The starting design is a 121-residue nanobody that lays its CDR3 along a strand of its target, a MoaD/ThiS family protein, while CDR1, CDR2 and framework residues cover the adjoining helical surface. All structures and effects on binding described here are computed predictions, not measurements.

Target sequence: MIIKVKAFAKFREVFGKELDLELDDRATVEDLIATLCTSYDAHDLIFDESGTIRKYVNILKRGRHIQSLNGIKTELVDGDEVAIFPPVAGG

Starting design: EVQLVESGGGVVQPGGSLRLSCAASGFTSPPDYMYWYRQAAGIERELIARISDDGDIKYVDSVKGRFTISRDNSENTMYLQMNSLRAEDTGLYYCAANSIDRALRRARAYWGQGTLVTVSS

Folding the sequences together gives this model.
């Protein structure tokens, strides 16, 4: 499946403004994150030292924050759009 | 048909050593990065080391000084020398590699099936 990723702010500097990810069928947001990390050497940008996703990493699937879905286990389908961005300044 | 095949896992005592290999096939050119991940039972995969095609290396703190990653681009093979093994190093060890089509701005990650390392007295 092909997922469109839009990156903002400091994530744009690493991933570019927009990119496609080719994922296996039944892939989740966790698989998308792993693909970004392995493709762009972005592990330290996304994960803290304990292996937890950093609090300033926000991920939307089709405009909805993944915390309102299934978190990193949220399933993806072909053609989904995912946004990655930091919090708005000042919190 | 990209394939990554890990080998070299086994059972060792604490303080022992193992050398893992990851044979890559099907790439039209060497991947920019190759990685070792590990997964203990019941937890998520964790990155432990990565190496670029020009030899730039990074380790996580928990393995620094004990593990050595290397890569032979002519054989498309990556290695992990693991020394001073501890019980917490037990897990399934995966190699991973990427493919990026820069003209299409499209990326994909490839994973092996893993090789099991058990550190037990």

Numbering is sequential along each chain rather than by an antibody scheme. The backbones of binder Arg105 and Ala107 pair with the target strand, where Arg106 and Arg108 meet acidic side chains. Binder Tyr35 and Tyr37 rest on target Thr38, and binder Arg50 and Lys58 reach target Asp41 and Asp44. Each mutant is made from the running best, initially this design.

The first mutant carries D54G, D56N and R102E, at positions with no lasting target contact. If these mutations were made, binding would probably be about the same. The new residues also stay clear of the target, which likely explains why the charge changes are tolerated. The starting design is retained.

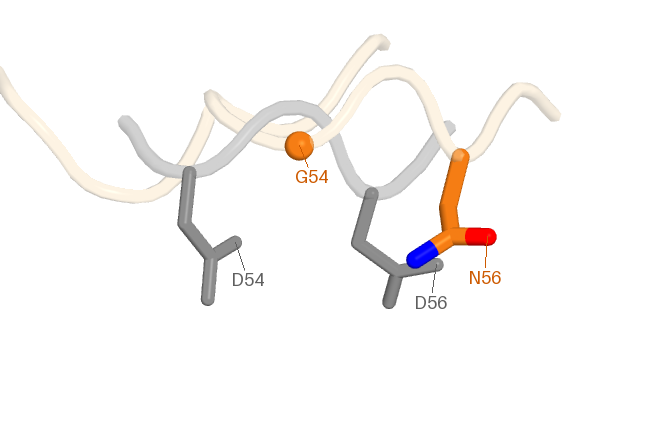
D54G and D56N, with old side chains gray and new ones orange; target residues, blue in other close-ups, are too distant to appear. Dashes in these pictures mark polar contacts in a single prediction; only those that persist from model to model count as bonds in the text.

N98T, R105Y and R108H alter CDR3, where Asn98 touches target Ser39, Arg105 bonds through its backbone to target Asp20, and Arg108 forms salt bridges with target Glu22 and Asp24. Together they are expected to lower affinity sharply. The mutant cannot be placed reliably on the target; lost charge pairing at binder position 108 is one plausible cause.

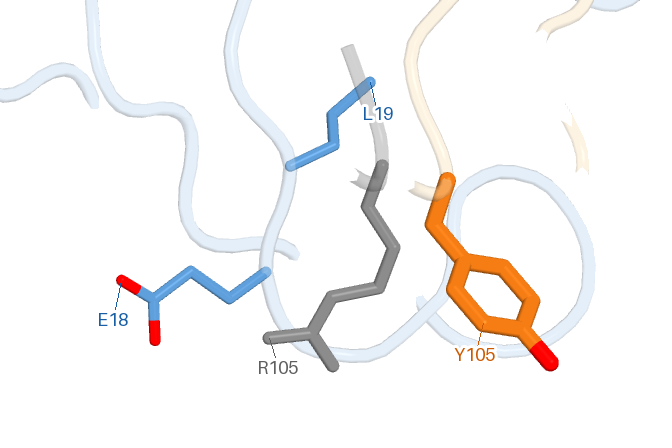
R105Y, overlaid on the starting pose near target Glu18 and Leu19.

R50N and A107H replace the arginine paired with target Asp41 and the alanine whose backbone bonds to target Asp20 and Glu22. In predicted binding, this is a large step backward from the running best. No dependable binding mode emerges. The missing charge, crowding at the paired strands, or both could be responsible.

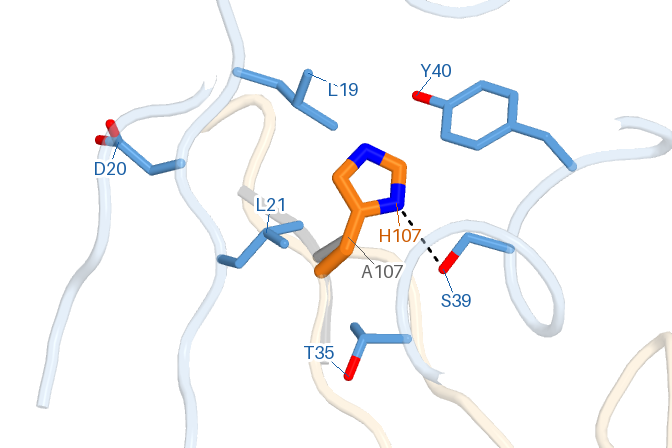
A107H among target Leu19, Asp20, Leu21, Thr35, Ser39 and Tyr40.

N98Y, R106W and A107R change Asn98, which lies against target Ser39, the strand-pairing Ala107, and Arg106, which contacts target Ile2 and forms a salt bridge with target Asp20. For this mutant, computed binding is greatly diminished. Its contacts are uncertain, but each new side chain is bulkier, and tryptophan cannot supply arginine's charge.

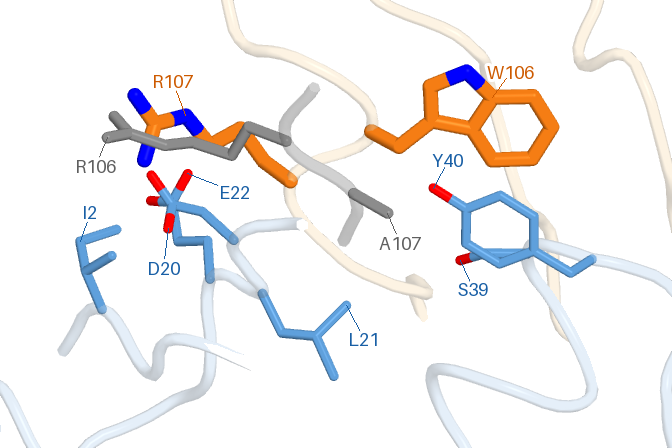
A107R and R106W, overlaid on the starting pose near target Ile2, Asp20, Glu22 and Tyr40.

Y35L and R102Y come next. Binder Tyr35 rests on target Thr38 and hydrogen-bonds to the target backbone at Cys37 and Thr38, while Arg102 has no stable partner. Bearing these substitutions, the binder is predicted to bind more strongly, and it becomes the running best. Leu35 keeps the packing without the hydrogen bonds, binder Tyr33 shifts from target Asp41 to Ser39, and binder Ala109 gains contact with target Thr38. The smaller leucine may let its neighbours settle against the helix, although Tyr102, still out of contact, could contribute.

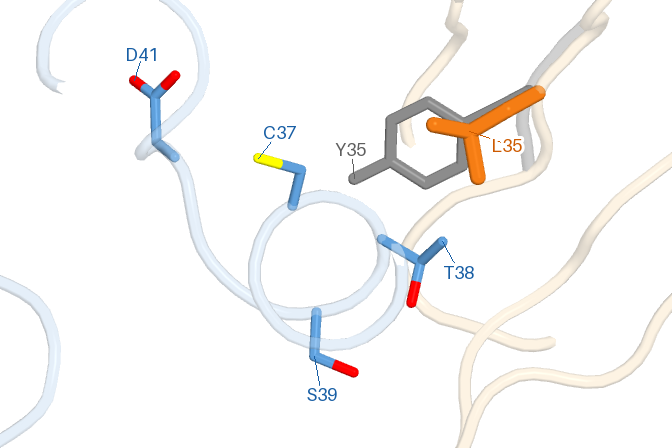
Y35L beside target Cys37, Thr38, Ser39 and Asp41.

L35Y and L104R replace the leucine on target Thr38 and another that grazes target Asp20. If they were made, binding would probably be compromised. Tyr35 recovers its hydrogen bonds, binder Tyr33 returns from target Ser39 to Asp41, and Arg104 finds no steady partner. Binder Asn98 and Ile100 also gain contacts, with target Ser39 and Tyr40 respectively, so the contacts do not readily explain the decline.

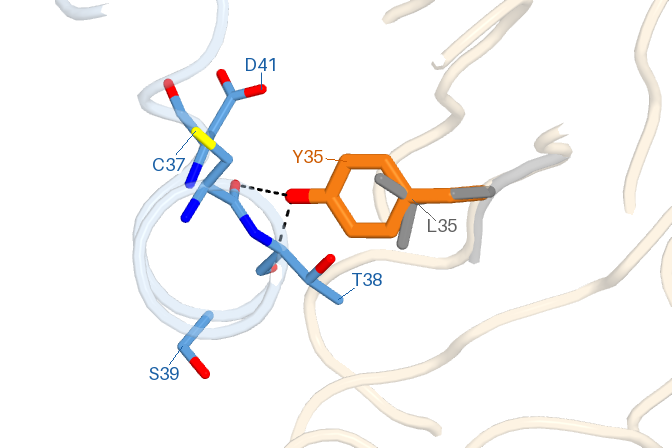
L35Y with target Cys37, Thr38, Ser39 and Asp41.

L35Y is then combined with D54G, changing the same leucine on target Thr38 and an aspartate outside the interface. The pair is expected to lower affinity substantially. Tyr35 again bonds to the target backbone and Tyr33 again moves to target Asp41. Binder Tyr37 gains contact with target Thr38 as Ala109 loses it, and binder Ile100 meets target Tyr40. With these neighbours, leucine appears to suit binder position 35 better, despite tyrosine's hydrogen bonding.

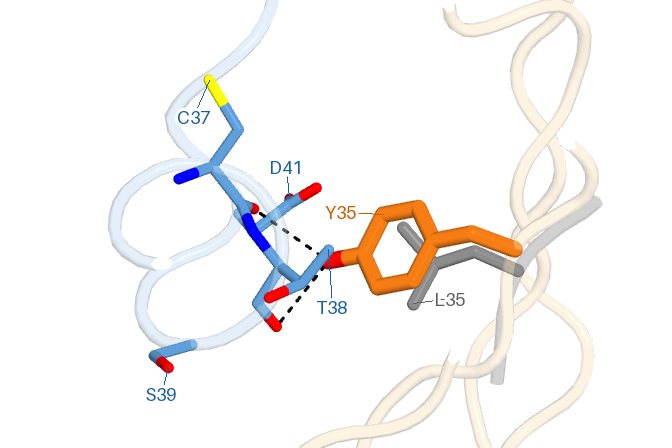
L35Y near target Cys37, Thr38, Ser39 and Asp41.

D32E and L104R lie at the periphery: binder Asp32 has no persistent contact, and Leu104 only brushes target Asp20. In terms of modelled binding, they are an improvement over the running best, and both are carried forward. Glu32 stays off the target and Arg104 merely skims Asp20. A general attraction to the acidic strand is conceivable, but L104R also appears in an earlier, unfavorable mutant, and the contacts leave the gain unexplained.

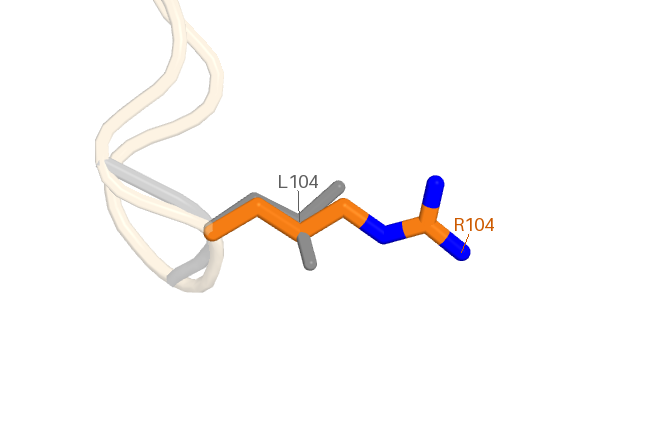
L104R, with no target residue near enough to draw.

A96S and R106K affect an alanine at the fringe of target Thr38 and the arginine that now lies across target Ile2, Asp20 and Glu22, salt-bridged to Asp20. The mutant's predicted binding is severely diminished, and its placement is unresolved. Lysine keeps the charge, so arginine's reach and flat guanidinium group may matter, though the serine cannot be excluded as a cause.

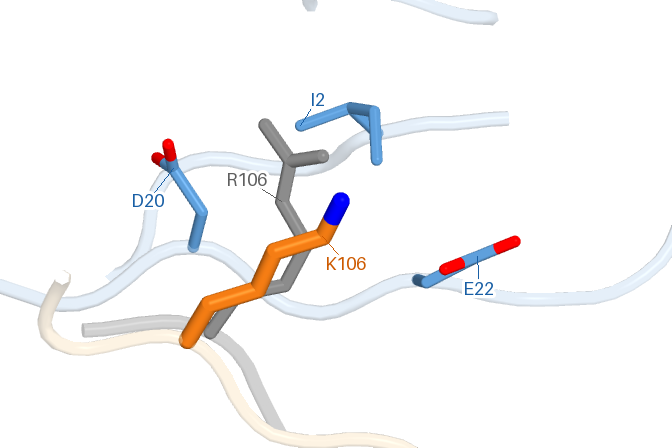
R106K facing target Ile2, Asp20 and Glu22.

A107N and R108K change the alanine backbone-paired with target Asp20 and Glu22 and the arginine bridging to target Glu22 and Asp24. With both substitutions, the binder is expected to bind far less strongly. No trustworthy complex results. Asparagine may crowd the paired strands, or lysine may span the acidic side chains less well.

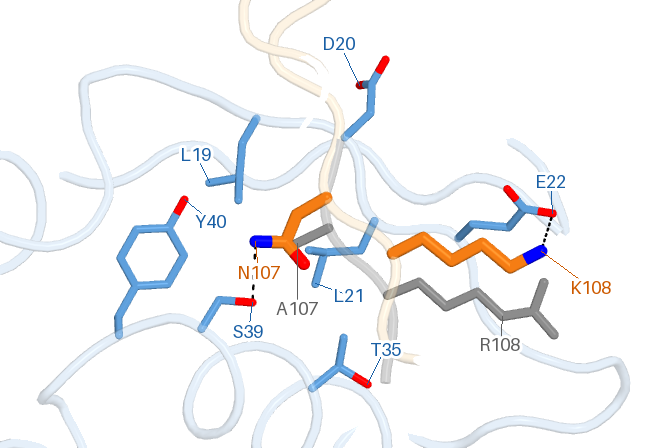
A107N and R108K near target Leu19, Asp20, Leu21, Glu22 and Tyr40.

S99D and R108Y replace a serine in glancing contact with target Ser39 and the arginine paired with target Glu22 and Asp24. Were they made, binding would probably be badly compromised. The new contacts cannot be assigned, but both mutations make CDR3 more negative, which plausibly suits this acidic surface poorly.

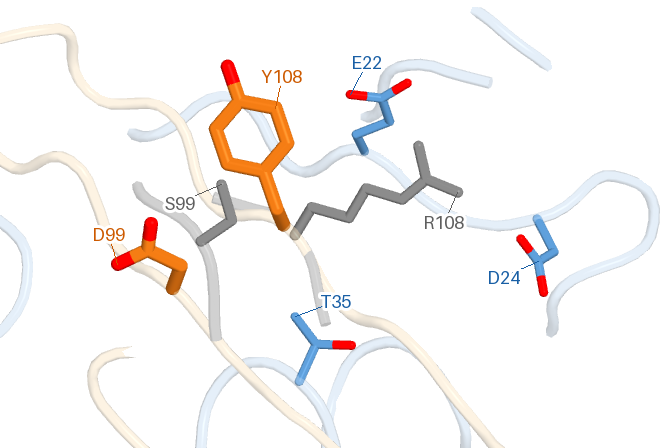
R108Y and S99D with target Glu22, Asp24 and Thr35.

R106K and A107N together alter the arginine over target Ile2, Asp20 and Glu22 and the strand-pairing alanine beside it. They are expected to reduce affinity greatly, and the binder finds no well-defined position. Since net charge is unchanged, side-chain shape along the strand is the likelier explanation.

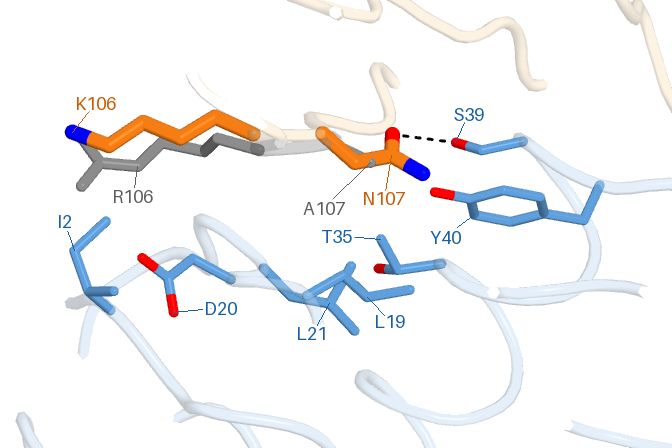
A107N and R106K near target Ile2, Leu19, Asp20, Leu21 and Tyr40.

A107Q and R108H again replace the residues that engage the target strand's backbone and its Glu22 and Asp24 side chains. In computed binding, the mutant falls far behind the running best. Its orientation is uncertain; added bulk from glutamine and the largely neutral histidine are both reasonable suspects.

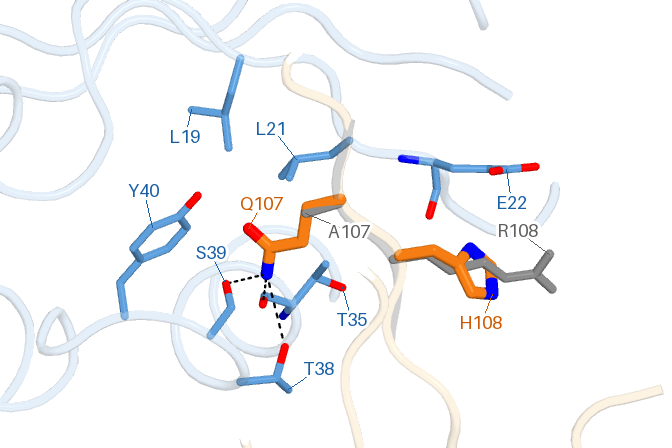
A107Q and R108H beside target Leu19, Leu21, Glu22, Thr35 and Tyr40.

Y33H and A107D change the tyrosine on target Ser39 and the alanine bonded to the backbone of target Asp20 and Glu22. Modelled binding of this mutant is much diminished. His33 keeps its contact, and Asp107 preserves the strand pairing while pressing on target Leu19, Leu21 and Tyr40 and hydrogen-bonding to that tyrosine. Binder Arg50 loses its salt bridge to target Asp41, against which Lys58 now packs. Burying a carboxylate among largely nonpolar residues may cost more than the new contacts return.

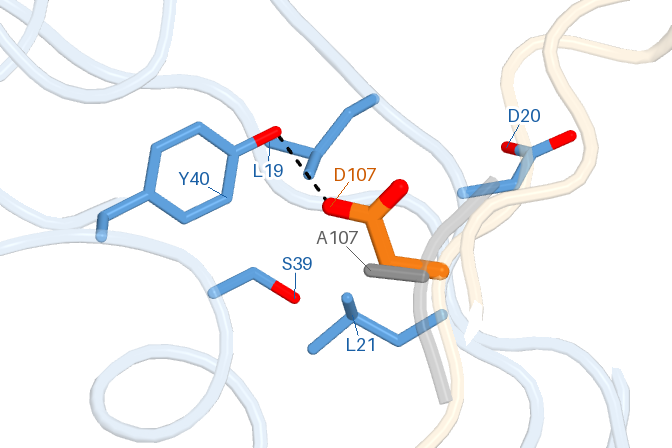
A107D among target Leu19, Asp20, Leu21, Ser39 and Tyr40.

R50Y and N98H replace the arginine salt-bridged to target Asp41 and the asparagine that touches target Thr38 and hydrogen-bonds to Ser39. Carrying both, the binder is predicted to bind much less strongly. No reliable arrangement is found. Tyrosine cannot form the salt bridge, and histidine may fit the helix less neatly than asparagine.

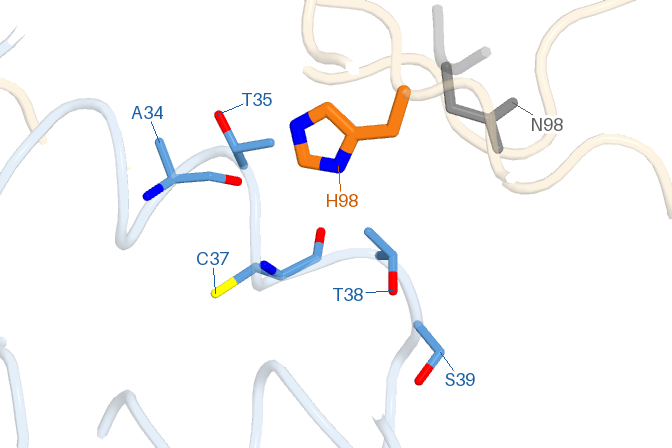
N98H with target Ala34, Thr35, Cys37, Thr38 and Ser39.

Y33L, L35Y and S52T change the tyrosine on target Ser39, the leucine on target Thr38 and a serine without a regular contact. If they were made, binding would probably be improved, and this mutant becomes the running best. Leu33 lies against target Tyr40 and Asp41, while Tyr35 rests on target Thr38 and bonds to the backbone of Thr38 and Asp41. Thr52 remains out of contact.

Binder Tyr37 and Asn98 gain hydrogen bonds to target Thr38 and the Ser39 backbone, and binder Ile100 meets target Tyr40. Binder Glu44 leaves target Glu30 and Ile72, and binder Lys58 gives up a salt bridge with target Asp41. Because restoring Tyr35 is unfavorable in the mutants that retain Tyr33, the smaller Leu33 may allow it to sit better, although no mutant isolates that effect.

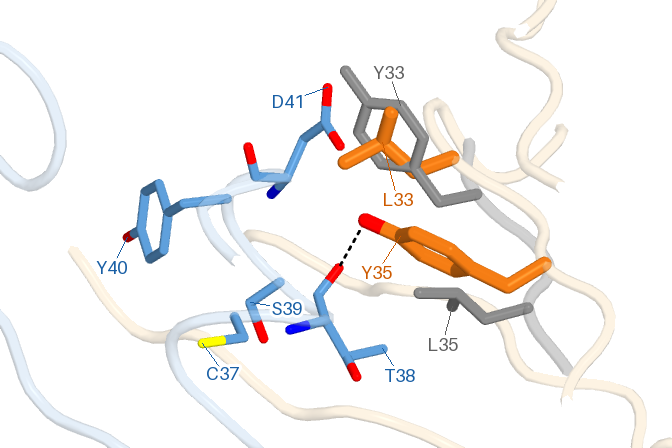
L35Y and Y33L against target Cys37, Thr38, Ser39, Tyr40 and Asp41.

L33M, N98H and R104G replace the leucine on target Tyr40 and Asp41, the asparagine bonded to the target Ser39 backbone, and an arginine now without steady contact. They are expected to lower affinity steeply, leaving the binding geometry undetermined. Every mutant that replaces Asn98 fares poorly, suggesting that its compact amide matters, but methionine or a loop loosened by glycine could also contribute.

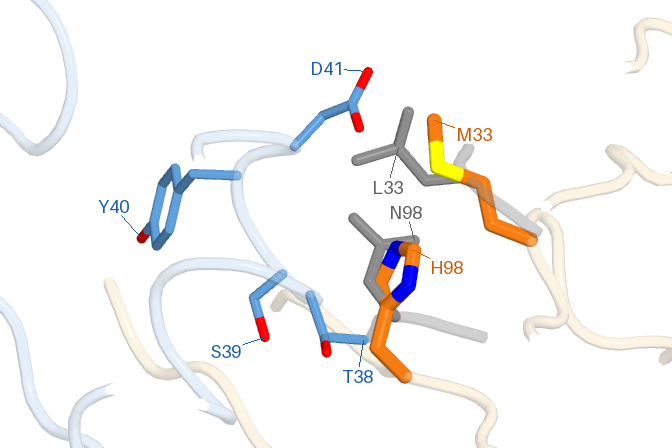
N98H and L33M near target Thr38, Ser39, Tyr40 and Asp41.

K58H and R105Y change the lysine paired with target Asp44 and the arginine whose backbone bonds to target Asp20. In predicted binding, this is a major step backward from the running best. The mutant has no convincing placement. Tyrosine could in principle keep the backbone bond, so the loss of positive charge or of the Lys58 salt bridge seems the likelier cause.

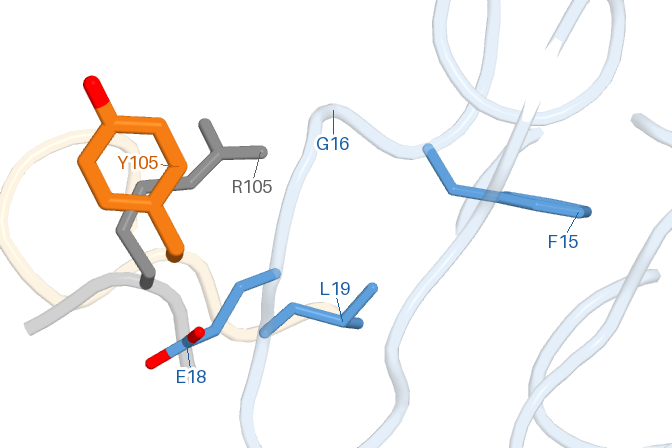
R105Y, overlaid on the running best's pose near target Phe15, Gly16, Glu18 and Leu19.

The overall best design is the one produced by Y33L, L35Y and S52T, and it is predicted to bind far better than the start, with a confidently modelled interface. Its net mutations are D32E, Y33L, S52T, R102Y and L104R, position 35 having returned to tyrosine.

Final design: EVQLVESGGGVVQPGGSLRLSCAASGFTSPPELMYWYRQAAGIERELIARITDDGDIKYVDSVKGRFTISRDNSENTMYLQMNSLRAEDTGLYYCAANSIDYARRRARAYWGQGTLVTVSS

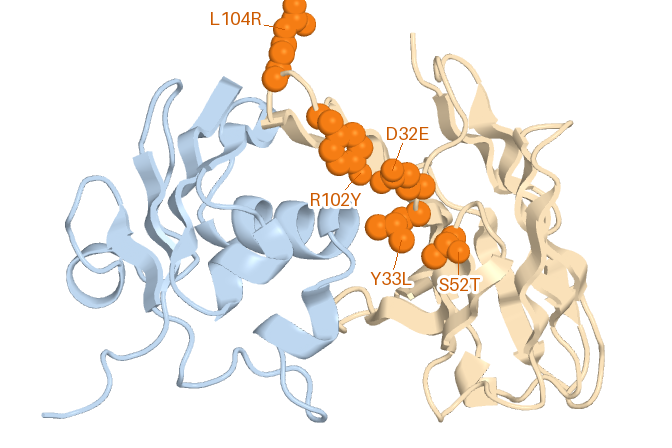
The final complex, with the target pale blue, the binder pale orange and side chains that differ from the start as orange spheres.

The predictions favor a binder that engages both the target's acidic strand and its helical surface. At the strand, binder positions 105 and 107 supply backbone pairing, and arginines at 106 and 108 meet target Asp20 and Glu22. Position 107 appears to need a small, nonpolar side chain, as it faces target Leu19, Leu21 and Tyr40. On the helical side, the favored arrangement places binder Tyr35, Tyr37 and Ala109 on target Thr38, binder Asn98 on target Ser39, and the aliphatic Leu33 and Ile100 on target Tyr40. Binder Arg50 and Lys58 provide positive partners for target Asp41 and Asp44.

Because mutations are always combined here, preferences at single positions remain inferences. With that limit, the predictions favor a leucine and a tyrosine at binder positions 33 and 35 over tyrosines at both. They argue against bulk or charge at 107, replacing Asn98, stripping positive charge from the interface, and exchanging Arg106 or Arg108, even for lysine.